Client: The target is a transposase from Actinomycetota, possibly just one domain of it: MADATERQALAEMTEERGWTRRVTDRVDIYLRGAARIRVIWQGEEAISGGSRYHDDGMEQYTRDLATVKGWLTH

The starting nanobody, numbered sequentially along its chain, is: EVQLVESGGGLVQPGGSLRLSCAASGFTVSSSGMGWFRQAPGQEREFVAWISYRTGKTYYSDSAKGRFTISRDNAKNTVYLQMNSLKPEDTGVYFCAKIDIDDRDPDFEDSWGQGTQVTVSS

The predicted pose of the binder on its target:
Amino acid sequence: MADATERQALAEMTEERGWTRRVTDRVDIYLRGAARIRVIWQGEEAISGGSRYHDDGMEQYTRDLATVKGWLTH
Amino acid sequence: EVQLVESGGGLVQPGGSLRLSCAASGFTVSSSGMGWFRQAPGQEREFVAWISYRTGKTYYSDSAKGRFTISRDNAKNTVYLQMNSLKPEDTGVYFCAKIDIDDRDPDFEDSWGQGTQVTVSS
């Protein structure tokens, strides 16, 4: 399949905005300065959780991929 | 197996107080980020309170600041949410969660309890 998955597309989009991505099996951790966004994938097309932090403090939690995309494009 | 069991919910009048407990098993509460979340019918689950395992610092949503306090008792492996000055807007199911943010072991899945109902009505 030549088309990017949601997970791949998000990774490509965020690189242009200065996010560093750390990847394990199903978890992506996006880092930019003190901002941290943790994304848990269920497959490559949907998420089971997304959390946004500043330093050690959680700011928001979601299970909606569109919301995570909004965080990473802000 | 990680398990989280919430208790302490109930019916309370506006201005009242409740203390929620989250008994954890399968991990040590001081080794993971722990938080409280709530969900009203038809709403997304929202962040309420968080305690960082690295620093022990506590963080709160705007709606919880000044009224709610998250704490943990490592000897009982339990996390608490003290809720004071309760308002009808606080009504919902409250969930305890284990959410790891540490990149040393980022493959941990989030763990959630079953929830405990809090109802604030006159």

Consultant: Every structure and every effect on binding discussed here is predicted by computation, not measured.

Client: The first round concerns binder Lys57, in CDR2, which has no stable contact with the target. Will the target be bound less tightly after Lys57→Arg?

Consultant: No, about equally tightly in the prediction, so lysine stays. Arginine also finds no lasting partner, which probably explains why exchanging these positive side chains matters little.

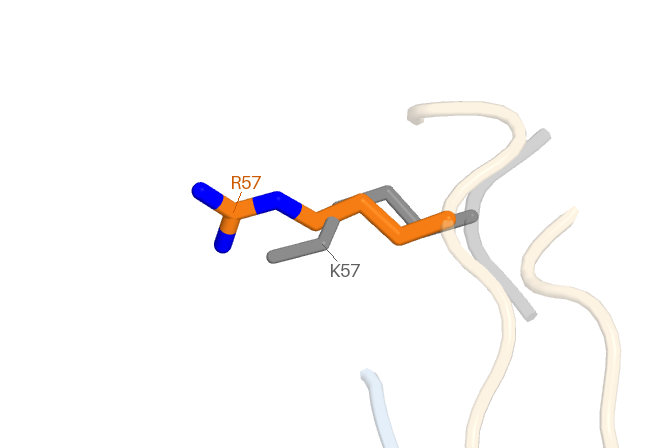
Lys57→Arg, with the old side chain gray and the new one orange; target residues, otherwise blue, are too distant to appear. Dashes in these pictures mark polar contacts in a single prediction; the description keeps to bonds found in a majority of the models.

Client: In CDR3, Asp100 makes a backbone hydrogen bond to target Arg38. With Asp100→Gln as the only difference, would binding remain the same?

Consultant: Yes, predicted binding is about the same, and aspartate stays. Glutamine keeps the bond and rests against Arg38. A backbone bond presumably depends little on the side chain.

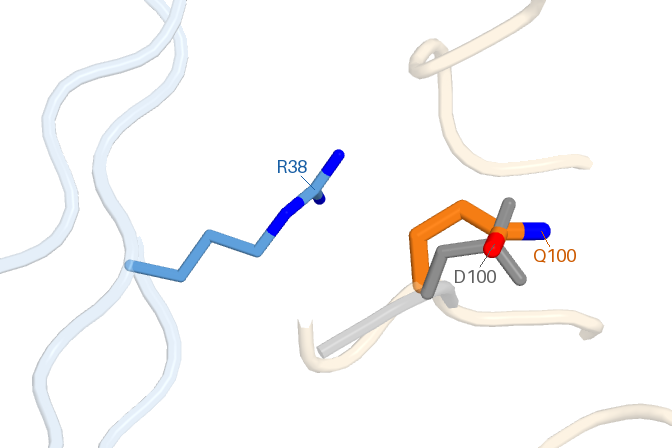
Asp100→Gln beside target Arg38.

Client: CDR3's Pro106 lies against target Thr24. After Pro106→His, does binding go down?

Consultant: No, it is predicted to go up, making this the running best. Histidine itself has no stable contact. Elsewhere, binder Arg54 gains a salt bridge to target Asp56, though it nears the similarly charged target Arg36. The backbone of binder Asp100 bonds to target Tyr53, while binder Trp50 loses its hydrogen bond to Asp56. Removing the rigid proline may let the loop settle differently.

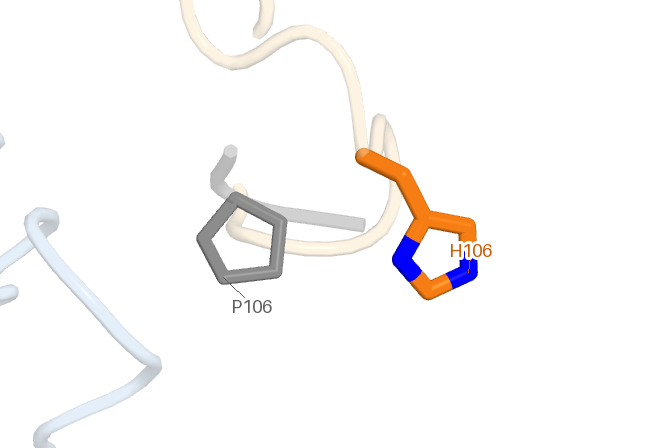
Pro106→His, with the old binder overlaid on the new pose and no target residue near enough to draw.

Client: Binder Asp103, in CDR3, now hydrogen-bonds to target Thr24 and touches both it and Ile29. Does Asp103→Pro give better affinity than the running best has?

Consultant: No, far poorer predicted affinity. Proline retains only Ile29, and the newly gained bonds of binder Arg54 and Asp100 disappear. It cannot replace aspartate's hydrogen bonding, and its ring may distort the loop.

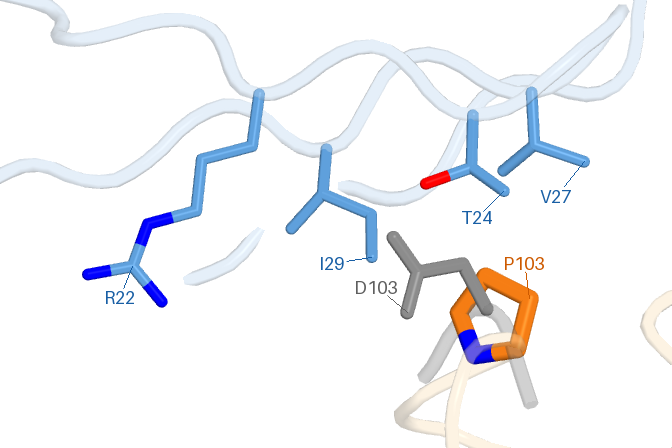
Asp103→Pro with target Arg22, Thr24, Val27 and Ile29.

Client: Phe108 in CDR3 covers target Thr24, Asp25, Arg26 and Val27. Is the Phe108→His variant going to bind worse?

Consultant: No, about equally, as modelled, so phenylalanine stays. Histidine still meets Asp25 and Val27, suggesting that a smaller, more polar ring is enough here.

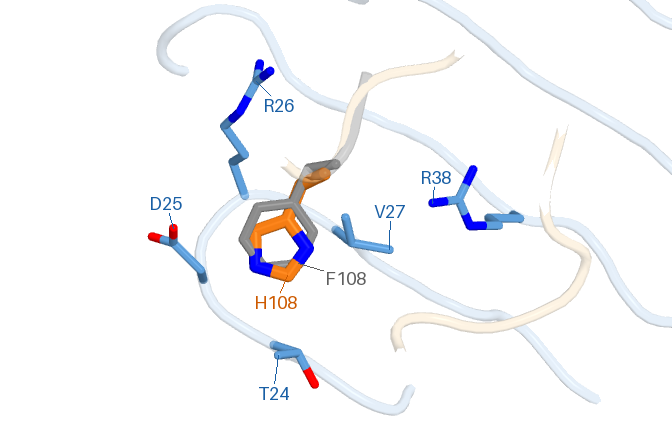
Phe108→His with target Thr24, Asp25, Arg26, Val27 and Arg38.

Client: Next along CDR3, Glu109 lies against target Arg26, forms a salt bridge with it and hydrogen-bonds to target Ser48. Will the target be held less tightly after Glu109→His?

Consultant: No, the computed grip is about as tight, and the running best stands. Histidine only grazes target Arg26, Arg38 and Ile40, but a new salt bridge from binder Asp103 to Arg38 may compensate.

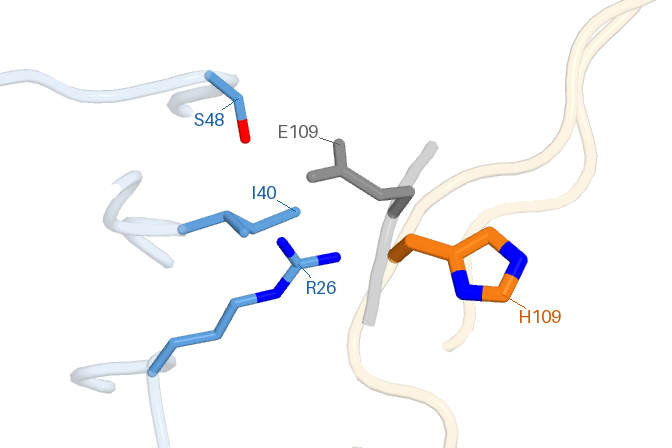
Glu109→His with target Arg26, Ile40 and Ser48.

Client: Both of those binder residues touch target Arg26. If Phe108→Leu/Glu109→Asp were the only difference from the running best, would binding remain the same?

Consultant: No, it is expected to increase, and both replacements carry forward. Leucine just brushes target Arg26 and Ile40, while the shorter aspartate keeps the salt bridge and the Ser48 bond. Binder His106 now covers target Thr24, Asp25 and Val27, perhaps using room the phenylalanine vacates. This round cannot credit either replacement alone.

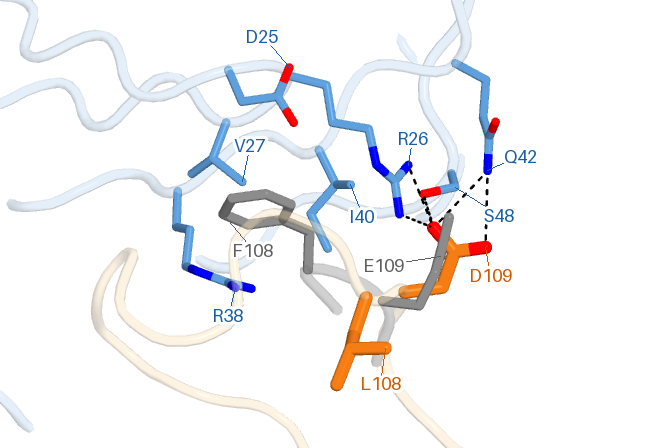
Phe108→Leu/Glu109→Asp with target residues including Asp25, Arg26, Val27, Ile40 and Ser48.

Client: Trp50 in CDR2 sits against target Tyr53 and Met58. After Trp50→Ile, does binding go down?

Consultant: Yes, predicted binding falls sharply. Isoleucine touches target Met58 and Tyr61 but loses Tyr53, the binder shifts position, and its framework Phe37 leaves Met58. The broad indole ring probably fills space that isoleucine cannot.

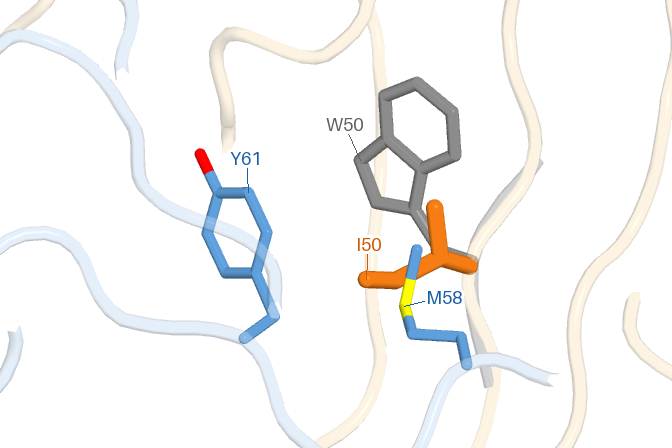
Trp50→Ile near target Met58 and Tyr61, with the old binder overlaid on the new pose.

Client: CDR3's Asp107 only skims target Arg26. Does Asp107→Asn give better affinity?

Consultant: No, about equal computed affinity, so aspartate stays. Asparagine skims Arg26 too, suggesting that the charge contributes little at this distance.

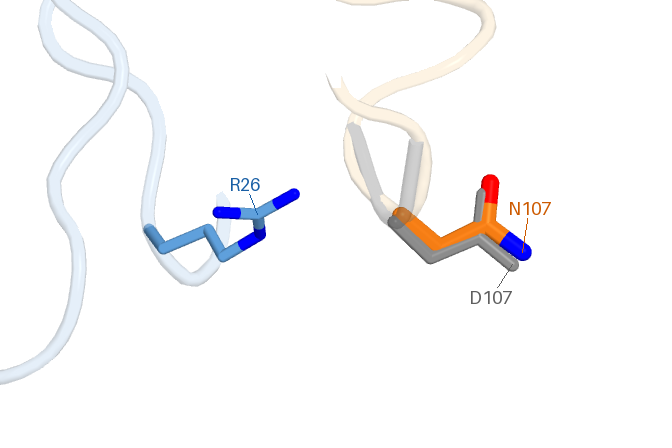
Asp107→Asn beside target Arg26.

Client: Ile99, near the start of CDR3, contacts target Met58 and Tyr61. Is the Ile99→Met variant going to bind worse?

Consultant: No, it is predicted to bind better and becomes the running best. Methionine keeps only Tyr61, and some CDR3 backbone bonds are lost. However, binder Trp50 reaches target Gly57 and bonds to the backbone of target Asp56, and binder Ser52 also bonds to Asp56. The flexible, unbranched side chain may help CDR2 seat itself.

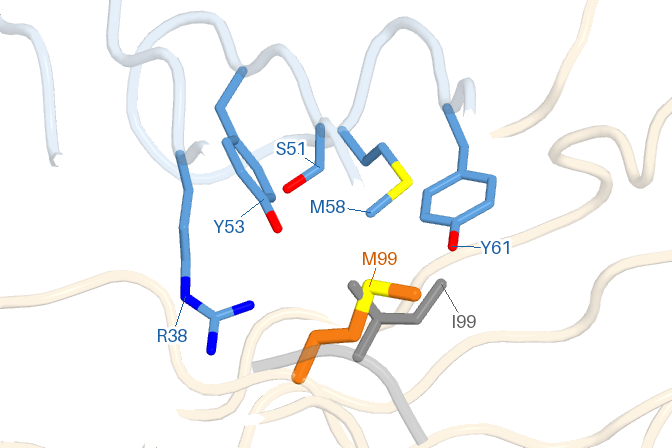
Ile99→Met with target Arg38, Ser51, Tyr53, Met58 and Tyr61.

Client: Binder Lys57 still lacks a stable partner in this running best. Will the target be bound less tightly after Lys57→Arg here?

Consultant: No, about equally tightly by prediction, and lysine remains. Arginine again makes no lasting contact, so this position seems peripheral.

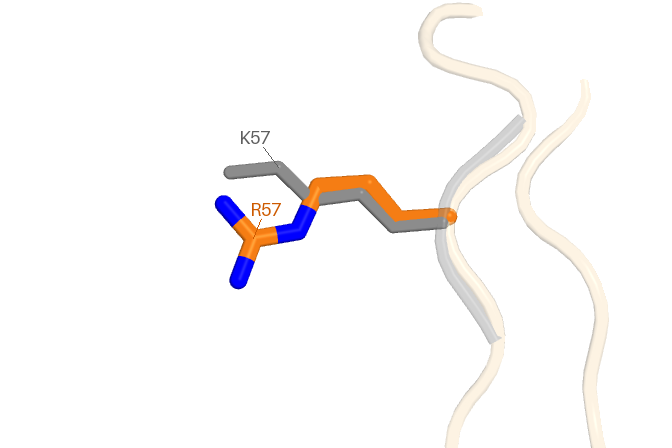
Lys57→Arg, with no target residue close enough to show.

Client: Binder Trp50 now touches target Tyr53, Gly57 and Met58 and bonds to the Asp56 backbone. With Trp50→Thr alone, would binding remain the same?

Consultant: No, it is predicted to decrease greatly. No reliable bound arrangement emerges, so new contacts cannot be described. Threonine is probably too small to supply the ring's packing or reach its hydrogen-bond partner.

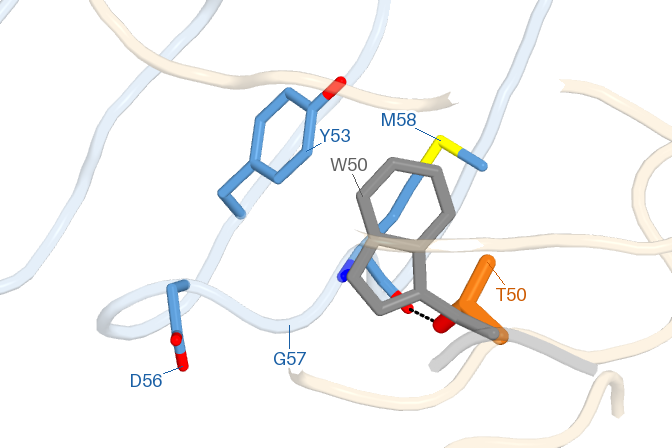
Trp50→Thr with target Tyr53, Asp56, Gly57 and Met58.

Client: While Trp50 holds that patch, CDR3's Asp110 forms a salt bridge with target Arg38. After Trp50→Asn/Asp110→Met, does binding go down?

Consultant: Yes, steeply in the prediction, and the binder's placement is uncertain. Losing tryptophan could be enough, judging by its other replacements, but the cost of removing the aspartate's charge cannot be separated out.

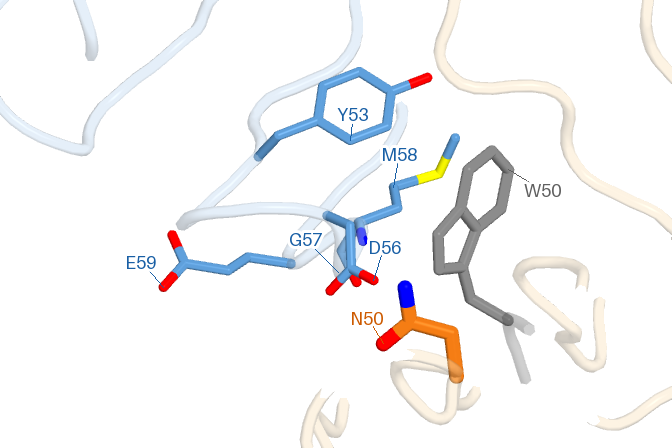
Trp50→Asn with target Tyr53, Asp56, Gly57, Met58 and Glu59.

Client: Thr55 in CDR2 hydrogen-bonds to target Asp56. Does Thr55→Ser improve affinity?

Consultant: No, modelled affinity is about equal, so threonine stays. Serine makes the same bond with its hydroxyl, and the missing methyl group appears dispensable.

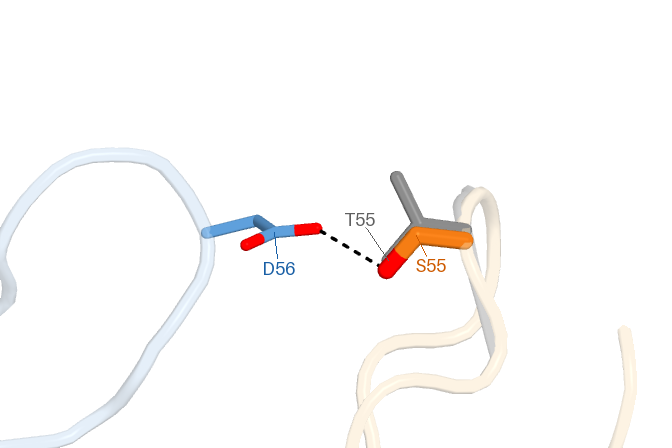
Thr55→Ser beside target Asp56.

Client: CDR2's Tyr59 bonds to target Asp56 and lies over it and Gly57. Is the Tyr59→Lys variant going to bind worse?

Consultant: No, it is expected to bind about equally, and tyrosine stays. Lysine keeps only the Gly57 contact, while binder Ile101 picks up Asp56. Binder Glu44 also no longer sits near the negative target Asp64, which may help offset the loss.

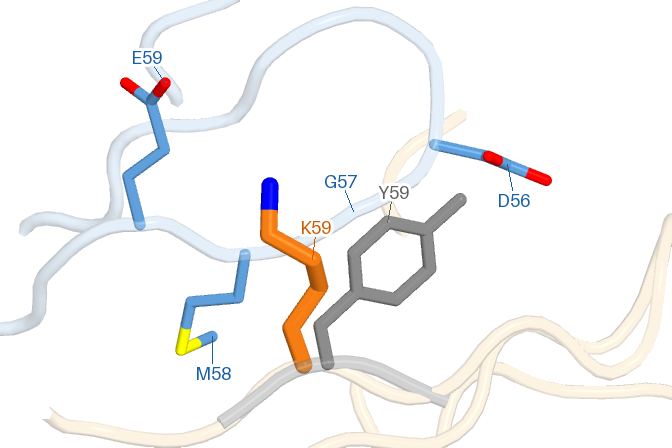
Tyr59→Lys with target Asp56, Gly57, Met58 and Glu59.

Client: In CDR3, Ile101 touches target Tyr53 and makes a backbone bond to target Arg36, while Asp110 pairs with target Arg38. Will the target be held less tightly after Ile101→Val/Asp110→Gly?

Consultant: Yes, far less tightly, as computed. Valine keeps the backbone bond but loses Tyr53, and glycine gives up the salt bridge, merely grazing target Ile40. Binder Asp109 also loses target Arg26. Reduced packing, lost charge pairing and a looser loop could all contribute, so neither replacement takes the blame alone.

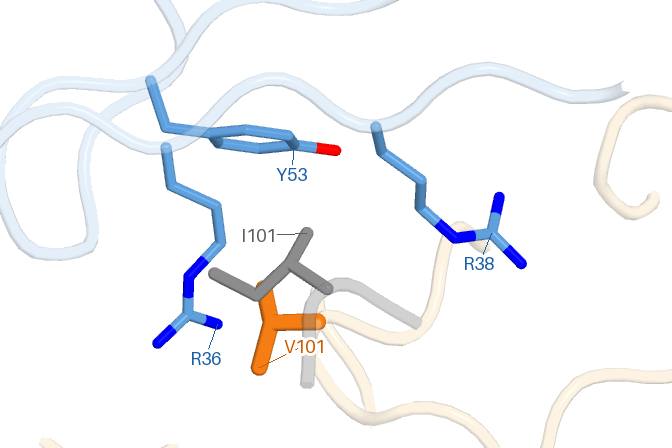
Ile101→Val with target Arg36, Arg38 and Tyr53.

Client: Arg54 in CDR2 has no persistent target contact in the running best. With only Arg54→Tyr, would binding remain the same?

Consultant: Yes, predicted binding is roughly unchanged, and arginine stays. Tyrosine brushes target Asp56, probably too lightly to matter.

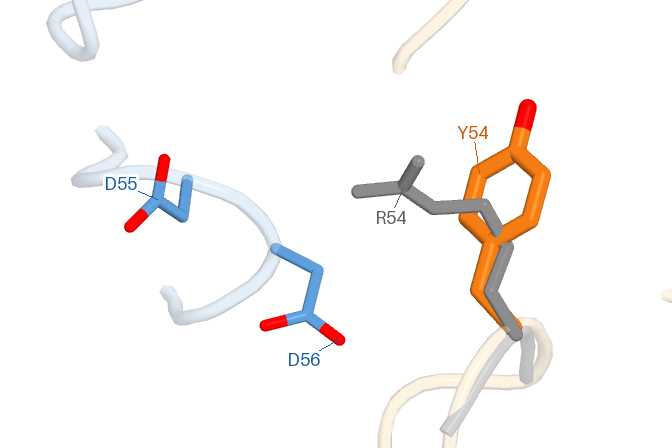
Arg54→Tyr with target Asp55 and Asp56.

Client: Binder Leu108 now rests on target Thr24 and Asp25. After Leu108→Phe, does binding go down?

Consultant: No, it stays about level in the prediction, so leucine remains. Phenylalanine instead makes a backbone bond to target Arg38. This reversal hints that Asp109 matters more in the earlier paired gain, although the binder now also carries Met99.

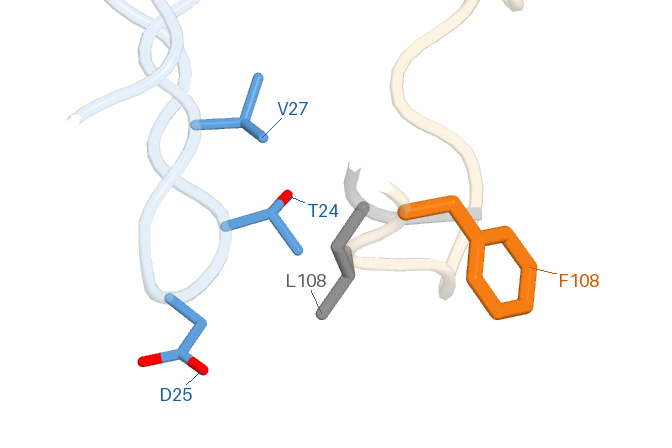
Leu108→Phe with target Thr24, Asp25 and Val27.

Client: Which design is best overall?

Consultant: The one carrying Ile99→Met/Pro106→His/Phe108→Leu/Glu109→Asp, which has a confidently modelled interface and is predicted to bind far better than the start: EVQLVESGGGLVQPGGSLRLSCAASGFTVSSSGMGWFRQAPGQEREFVAWISYRTGKTYYSDSAKGRFTISRDNAKNTVYLQMNSLKPEDTGVYFCAKMDIDDRDHDLDDSWGQGTQVTVSS

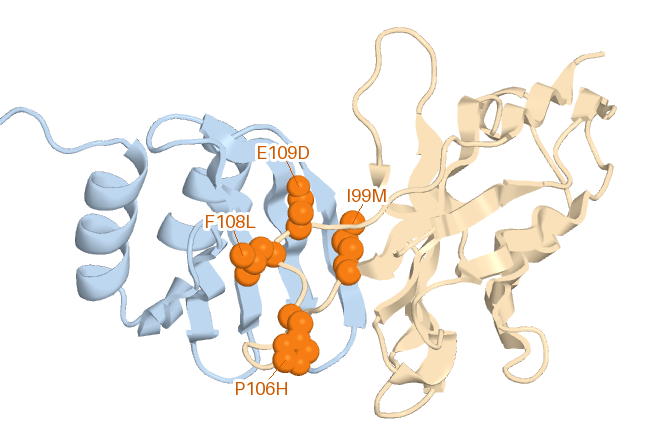
The whole final complex, with the target pale blue, the binder pale orange and side chains that differ from the start as orange spheres.

Client: What does this target want from a binder?

Consultant: The predictions most clearly favor tryptophan at binder position 50, against target Tyr53, Gly57 and Met58. Around it, binder Met99 meets target Tyr61 and binder Ile101 meets Tyr53. Framework Phe37, Phe47 and Trp112, never varied, extend this hydrophobic cover over Met58 and Tyr61.

On the polar side, the favored design offers target Asp56 hydroxyl groups from Ser52, Thr55 and Tyr59, though the tyrosine is replaceable. Its backbone at 100 and 101 bonds to target Arg38 and Arg36, and its acids at 109 and 110 pair with target Arg26 and Arg38, though histidine is tolerated at 109. Histidine is preferred over proline at 106, while binder positions 54, 57, 107 and 108 accept the replacements tried.

The predictions argue against shrinking Trp50, placing proline at 103, or trimming Ile101 and Asp110 together.